# Computed contacts between a three-helix minibinder and an NlpC/P60 domain

The residue that most marks this site is an arginine on a target helix, with a phenylalanine directly after it and a proline-bearing loop close behind. It offers a binder positive charge, an aromatic ring and a nonpolar surface within a few residues. The target is the NlpC/P60 domain-containing protein from Oceanospirillaceae; domains of this family are commonly found in enzymes that cut bacterial cell-wall peptides. Structures and binding effects alike are computed here, not measured.

Target sequence: MKKRYVCPRVCGVLLTLTVTLSACSNMVSVEQALGPSQAPAQPLTRAGQQQLDDVKATIYRQYRQWQGTGYAYGGIGKNGLDCSGLVYITYRDELGVSMPRTTAQQRFAGSPVRRDQLRAGDLVFFKTSYKSRHVGIYIEDKKFLHVSTSKGVMISRLDDYYWKDRFTQARRVIR

Starting binder, 63 residues: MSKEELIQELFDMMNDLMDKFPDEDLDNYLDPQQNKVYDMSMEEMEAFRKELLKIRAEQEAAQ

Here is the predicted structure of the unmutated complex.
Amino acid sequence: MKKRYVCPRVCGVLLTLTVTLSACSNMVSVEQALGPSQAPAQPLTRAGQQQLDDVKATIYRQYRQWQGTGYAYGGIGKNGLDCSGLVYITYRDELGVSMPRTTAQQRFAGSPVRRDQLRAGDLVFFKTSYKSRHVGIYIEDKKFLHVSTSKGVMISRLDDYYWKDRFTQARRVIR
Amino acid sequence: MSKEELIQELFDMMNDLMDKFPDEDLDNYLDPQQNKVYDMSMEEMEAFRKELLKIRAEQEAAQ
Repeated sequence: MKKRYVCPRVCGVLLTLTVTLSACSNMVSVEQALGPSQAPAQPLTRAGQQQLDDVKATIYRQYRQWQGTGYAYGGIGKNGLDCSGLVYITYRDELGVSMPRTTAQQRFAGSPVRRDQLRAGDLVFFKTSYKSRHVGIYIEDKKFLHVSTSKGVMISRLDDYYWKDRFTQARRVIR
Repeated sequence: MSKEELIQELFDMMNDLMDKFPDEDLDNYLDPQQNKVYDMSMEEMEAFRKELLKIRAEQEAAQ
């Protein structure tokens, strides 16, 4: 008989408050330093928006360089590339960030991101079968760059019938 | 602990369980929870954290 798991509900949990620290911003906006946050969904600063535009352009450039490169388990080159390998080389070569090599390790990178708050550079993870997980790099407009096992390096959409129900989590590495 | 920090911990715990303990029923339970964590209250997240610790203890005892 298969084991069943049920998510418990409990009342009366002690509330613990922690102050979040911003470690990446230097002198991005003086306006933000003077007062409390005014809205839950604050727009990015000018510098932050420019960074996201640069990351987006970088990912499209990566696509143009690598599109159609075939899938090969463990690959990081033009003779073959796997899904986490594309993440690895893109972050290393274009973004200057050392990423773990495997999909399993990459699922621990950065911080969790809600699906409706994705931005350029976020890692998107999928379950393609019981023991197969897949990773891509979010661009914009529900599009992500990845390595298809059948089609090689390509852009796909999160709302495609195949991908929409396979999404499991997202991770933000670029702050 | 902030809400964001607890969410981080829950994702890390779920990832660790699925990576260390190959179990189809566990994966089928945990994968949908990943999308639901963001809608949990602090109380619900703490209860889920305790459930994940219990699952880990059970999986470790079965090894």

The arginine is R107, the phenylalanine F108 and the loop proline P112. In the starting model, helix 1 of the binder lies against these residues and reaches Q169 and R171 on a neighbouring strand. Helix 2 runs past the target's Y5, K127, R133 and Y130 to V113 and R114. Helix 3 makes a few contacts with P8 and Y5. Each variant below is compared with the working design, which is the best predicted binder up to that point.

## Helix 3 and the target's N-terminal segment

The first variant carries A to S at position 47, on helix 3. Its predicted affinity is about the same, and the working design stays as it is. A47 has no lasting contact with the target, and S47 comes without a dependable model of the complex. A small side chain replaces another small one, which probably leaves little to change.

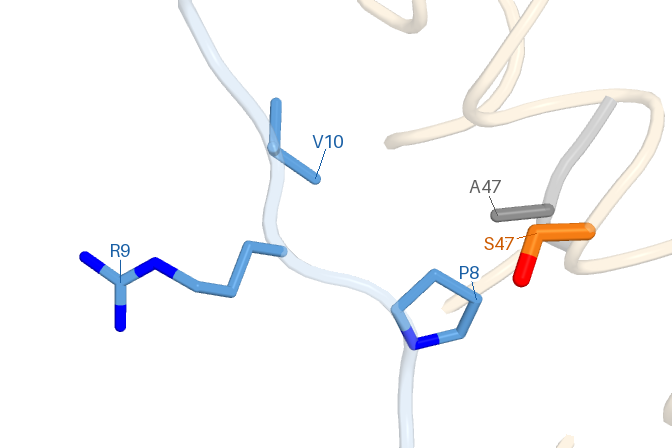
Close-up of A47S, with the old side chain in gray, the new one in orange and target residues P8, R9 and V10 in blue. The close-ups each come from a single predicted structure, whose polar contacts are dashed; the discussion ignores those that don't recur across predictions.

The next variant combines M to F at position 1, in the binder's leading loop, with M to L at position 42, on helix 3. It is predicted to bind about as well as the working design, which is kept. Neither position holds a lasting contact with the target before or after. All four side chains are nonpolar, so the character of both positions is largely preserved.

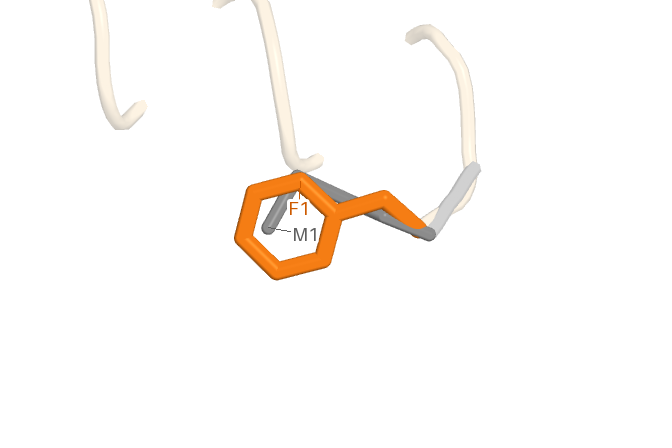
Close-up of M1F, with the old binder laid onto the new pose and no target residue close enough to be drawn.

Two helix 3 replacements follow together: E to R at position 43 and E to Q at position 51. The prediction shows no clear difference, and neither replacement is carried forward. Position 43 does not engage the target in either form. E51 rests against the target's P8, whereas Q51 only grazes Y5 and V6. Proline offers no charge for E51 to pair with, which may be why losing that contact costs little.

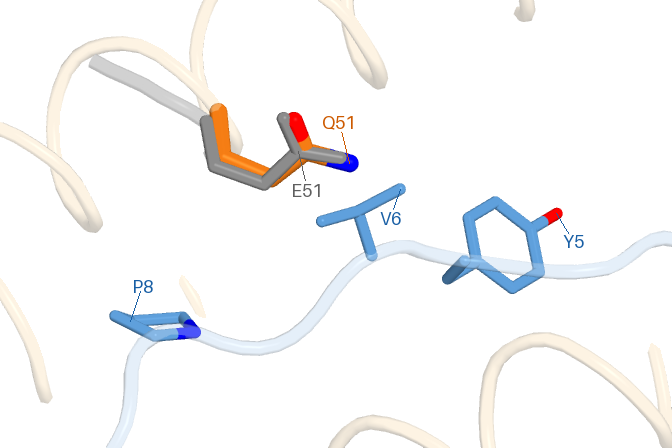
Close-up of E51Q, with target residues Y5, V6 and P8 drawn.

## R107, the Y5–C7 stretch and helix 3 again

At position 19, on helix 1, D is replaced by G. Predicted affinity is again about level, and D19 stays in the working design. D19 forms a salt bridge with the target's R107; glycine has no side chain to replace it, and the variant's modelled complex is not dependable. N15 also contacts R107 in the working design, so the arginine may not rely on D19 alone.

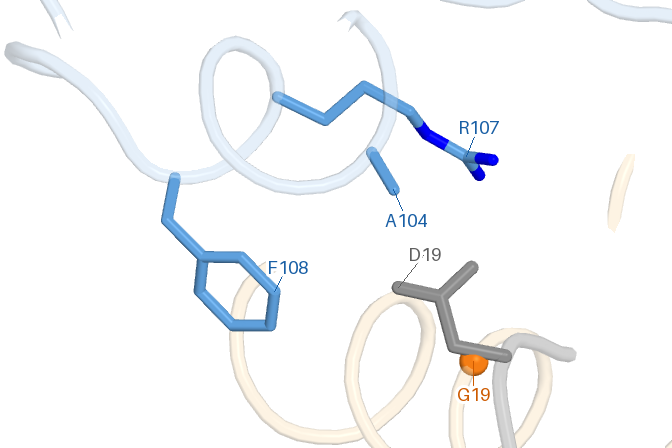
Close-up of D19G, with target residues A104, R107 and F108 drawn.

The replacement at position 29, on helix 2, is Y to R. This variant neither gains nor loses appreciably in the prediction, and Y29 is retained. Y29 lies against Y5, V6 and C7 of the target, while R29 holds no lasting contact. The binder also shifts in the model, and I55 on helix 3 comes away from Y5. Losing this much contact would ordinarily be expected to cost something; the contacts do not explain why it does not.

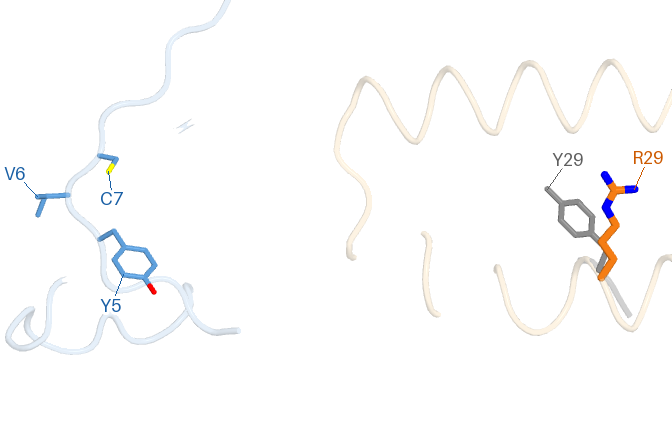
Close-up of Y29R, with target residues Y5, V6 and C7 drawn.

Position 43 on helix 3 is tried again, now as E to T. The outcome is a predicted tie, and the working design is still the starting one. Neither E43 nor T43 has a lasting contact with the target, although the modelled pose moves. With R43 also level in its paired variant, side-chain charge here seems to matter little.

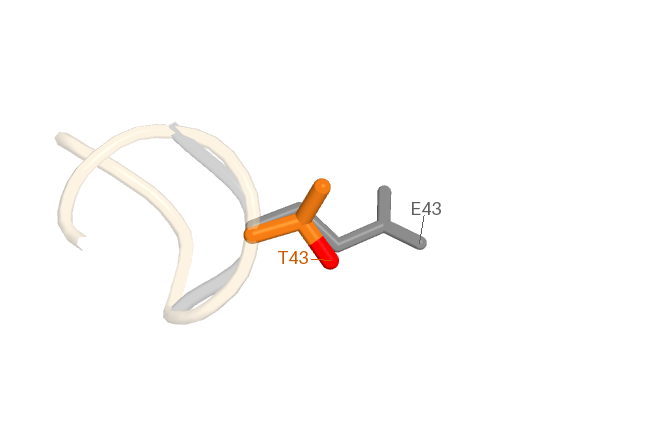
Close-up of E43T, with the old binder laid onto the new pose and no target residue close enough to be drawn.

## Helix 2 from the basic strands to the P112–R115 loop

The helix 2 replacement is Y to F at position 38. It is predicted to improve binding by a large margin, and F38 enters the working design. Y38 hydrogen-bonds to the backbone of V113 and lies against V113 and R114. F38 gives up that hydrogen bond, keeps both neighbours and adds P112. A ring without a polar hydroxyl may simply suit this proline and valine better. The pose also shifts: D27 gains a salt bridge with K127, Y29 a hydrogen bond to the backbone of V6, and Q34 trades its hydrogen bond to Q169 for packing against it. Some of the predicted gain may come from these changes.

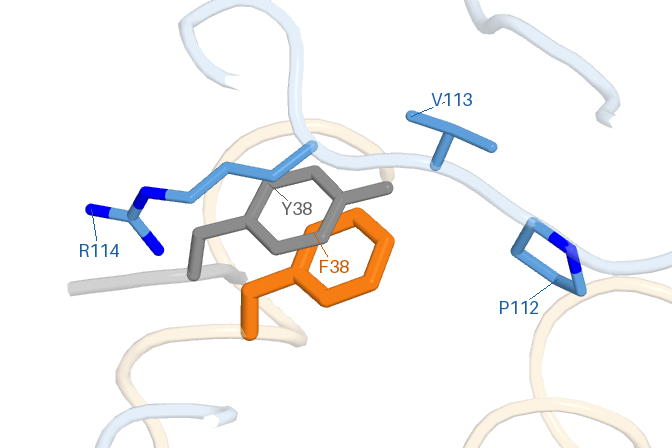
Close-up of Y38F, with target residues P112, V113 and R114 drawn.

Two acidic residues on helix 2 are lengthened together, D to E at position 25 and D to E at position 31. The variant is a plainly poorer predicted binder, so both aspartates remain. D25 packs against K2 and hydrogen-bonds to the backbone of K3; E25 makes only slight contact with K3 and Y5. E31 keeps the salt bridges of D31 with K127 and R133 but exchanges packing on T168 for packing on K127. Elsewhere, Y29 loses its hydrogen bonds to the backbones of V6 and C7, and Q34 leaves Q169. Since charge is unchanged, the added length is the likelier problem, but the pair does not show at which position.

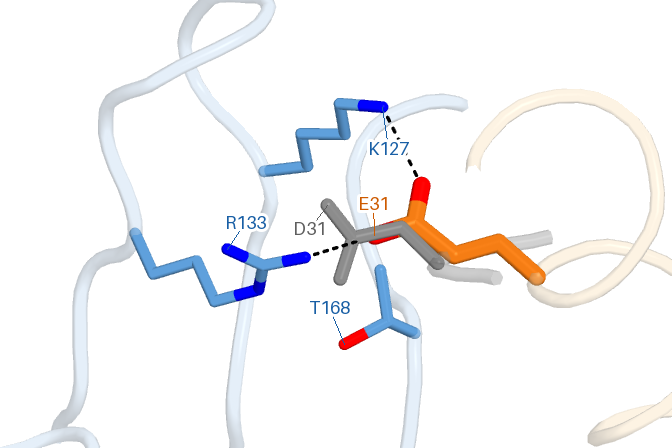
Close-up of D31E, with target residues K127, R133 and T168 drawn.

The next pair is K to R at position 3, on helix 1, and N to Q at position 35, on helix 2. It comes out plainly ahead in the prediction, and both replacements join the working design. Position 3 has no lasting target contact in either form. N35 only skims R115, F167 and T168, while Q35 hydrogen-bonds to the backbone of R115 and packs against F167. A longer amide side chain may reach this surface better, though K3R was not tested separately. The pose shifts too, and Y29's bond to the backbone of C7 and A47's contact with P8 are lost.

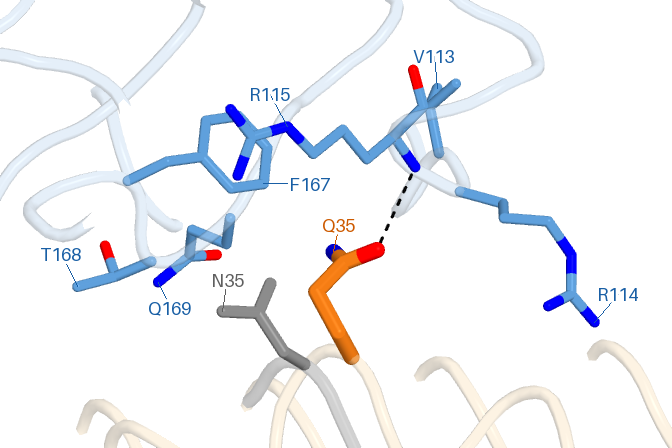
Close-up of N35Q, with target residues V113, R114, R115, F167, T168 and Q169 drawn.

## Helix 1 against R107, F108 and P112

Helix 1 now receives Q to L at position 8 and N to W at position 15. This variant is predicted to impair binding severely, and it is set aside. Q8 packs on P112. N15 hydrogen-bonds to R107, through both its backbone and its side chain, and to Q169, and also lies against F108. No reliable pose emerges for the variant. Neither leucine nor tryptophan can replace the amide's paired polar contacts, a plausible reason for the loss, but the two changes cannot be separated.

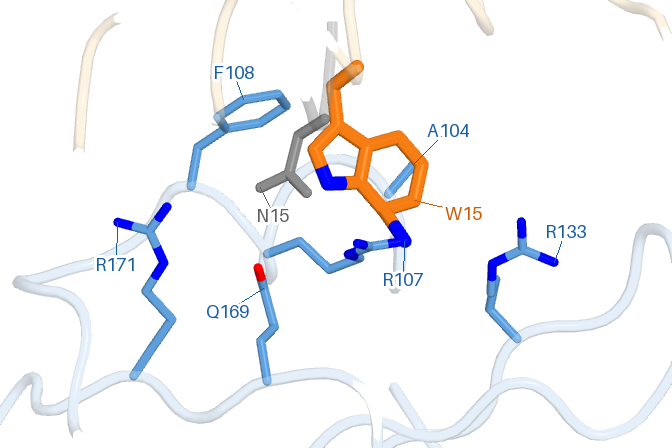
Close-up of N15W, with target residues A104, R107, F108, R133, Q169 and R171 drawn.

Position 19 returns with D to Q. Predicted affinity is once more about the same, and D19 stays. The salt bridge with R107 disappears, and Q19 instead packs on A104 and F108; in the shifted pose Q34 also meets T168. The earlier glycine gave the same result, so this salt bridge appears dispensable in the prediction.

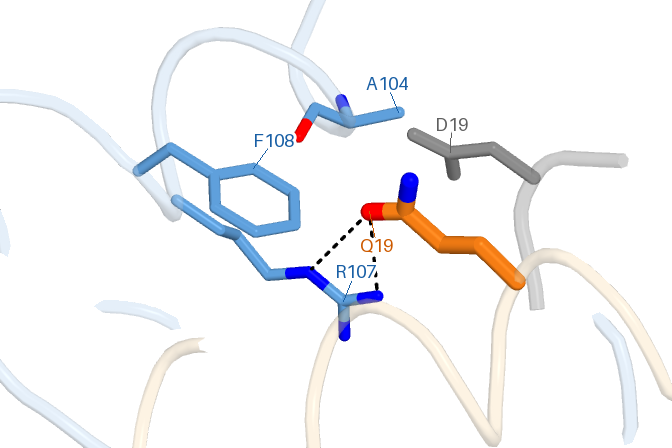
Close-up of D19Q, with target residues A104, R107 and F108 drawn.

On helix 3, E is replaced by F at position 44. The variant falls far behind in the prediction and is not carried forward. E44 has only a faint contact with the target's L21, and F44 yields no trustworthy pose. Exchanging a charged side chain for a large nonpolar one is a drastic change, but the contacts do not explain so large a loss.

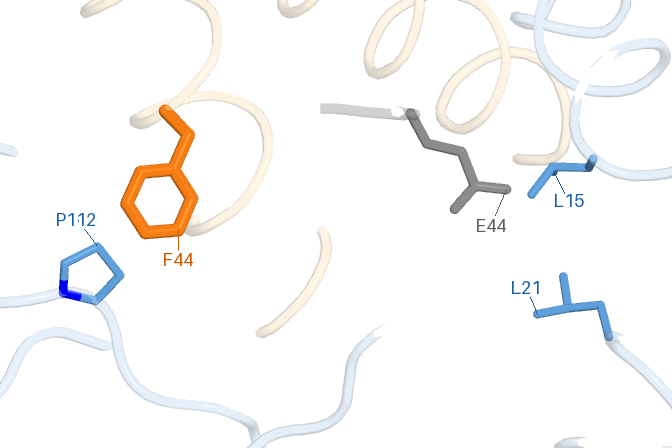
Close-up of E44F, with the variant laid onto the earlier design's pose and target residues L15, L21 and P112 drawn.

Helix 1 is changed at two positions, D to E at 12 and N to F at 15. The result is a large predicted loss, and the working design is unchanged. D12 packs on F108 and forms a salt bridge with R171; E12 keeps only the packing. F15 touches R107, F108 and Q169 but loses N15's hydrogen bonds. The shifted pose gives Q8 a hydrogen bond to R171 and brings D27 onto Y130 and Q34 onto T168, while D27 loses K127. Added contact evidently does not make up for the lost polar pairing, though the share of each replacement is unknown.

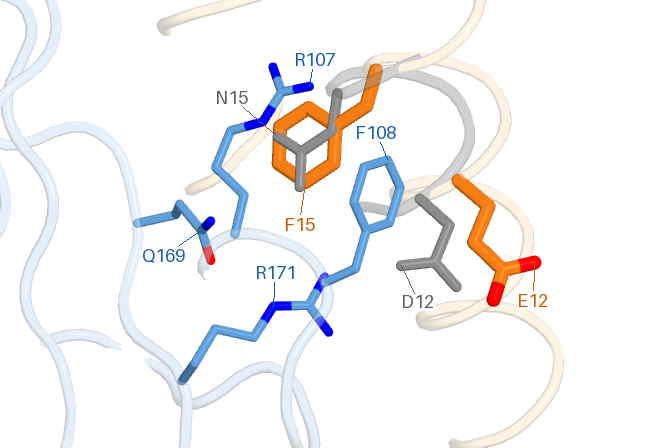
Close-up of N15F and D12E, with target residues R107, F108, Q169 and R171 drawn.

Near the start of helix 1, I is replaced by N at position 7. It is a far poorer predicted binder, and I7 is kept. I7 packs on P112; N7 leaves the model without a dependable pose. A polar amide is probably a poor substitute for a nonpolar side chain against proline.

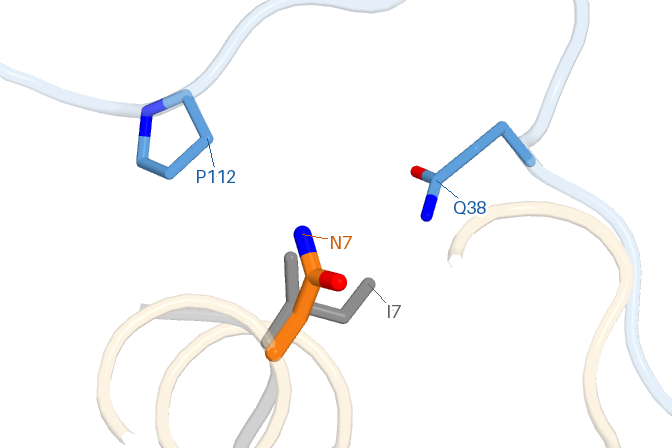
Close-up of I7N, with the variant laid onto the earlier design's pose and target residues Q38 and P112 drawn.

One turn further along helix 1, F is replaced by T at position 11. Predicted affinity is plainly higher, and T11 enters the working design. F11 packs on P112 and Q169. T11 stays against P112, leaves Q169 and hydrogen-bonds to R171. A small side chain that is partly polar may fit better between a proline and an arginine. The pose shifts as well: D16 reaches F108, and Q35 hydrogen-bonds to the backbone of V113 and packs on R114.

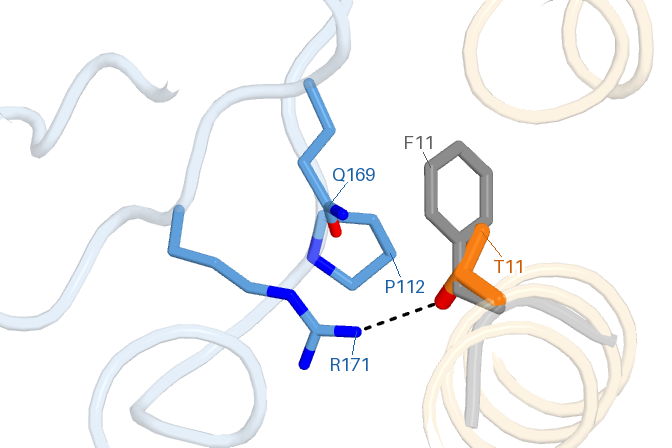
Close-up of F11T, with target residues P112, Q169 and R171 drawn.

## The end of helix 3 near Y5

Late in helix 3, Q is replaced by M at position 59. The prediction places it level with the working design, and Q59 remains. Q59 hydrogen-bonds to the target's Y5, while M59 packs on the target's M1. A nonpolar contact replaces a polar one, which may roughly balance the exchange.

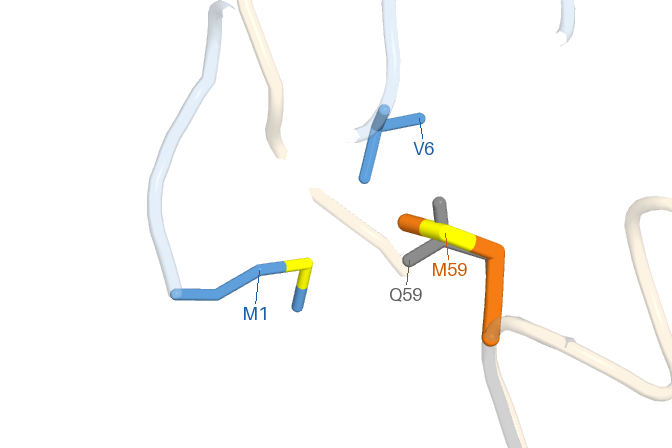
Close-up of Q59M, with the old binder laid onto the new pose and target residues M1 and V6 drawn.

## The final complex and what this target wants

The overall best predicted binder is the working design with K3R, F11T, N35Q and Y38F, and it is predicted to bind far better than the start.

Final binder: MSREELIQELTDMMNDLMDKFPDEDLDNYLDPQQQKVFDMSMEEMEAFRKELLKIRAEQEAAQ

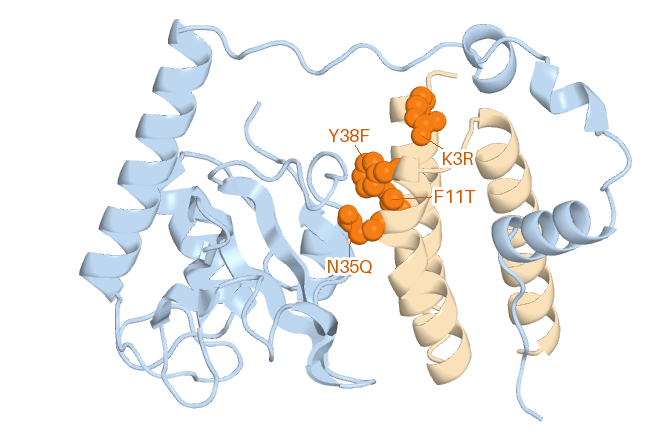
The whole final complex, with the target in pale blue, the binder in pale orange and the side chains that differ from the start as orange spheres.

The predictions favor a helix 1 that is nonpolar at position 7, small and partly polar at 11, and an amide at 15. I7 and T11 meet P112, T11 also reaches R171, and N15 serves R107, F108 and Q169. Large nonpolar side chains at 15 are best avoided, although both were tested alongside another change. Keeping D12 beside R171 is prudent for the same reason.

On helix 2, position 38 favors an aromatic ring without a hydroxyl against P112 and V113. Position 35 appears to want a glutamine that reaches R115 and F167, with the doubt left by its partner K3R. Aspartates at 25 and 31 face basic residues, and lengthening both together is predicted to hurt.

Other contacts look less decisive. D19 can lose its charge, and Q59 its hydrogen bond, at no clear predicted cost. Y29 also accepted arginine, but only in the starting design. On helix 3, phenylalanine at 44 is one to avoid, even though the contacts give no clear reason.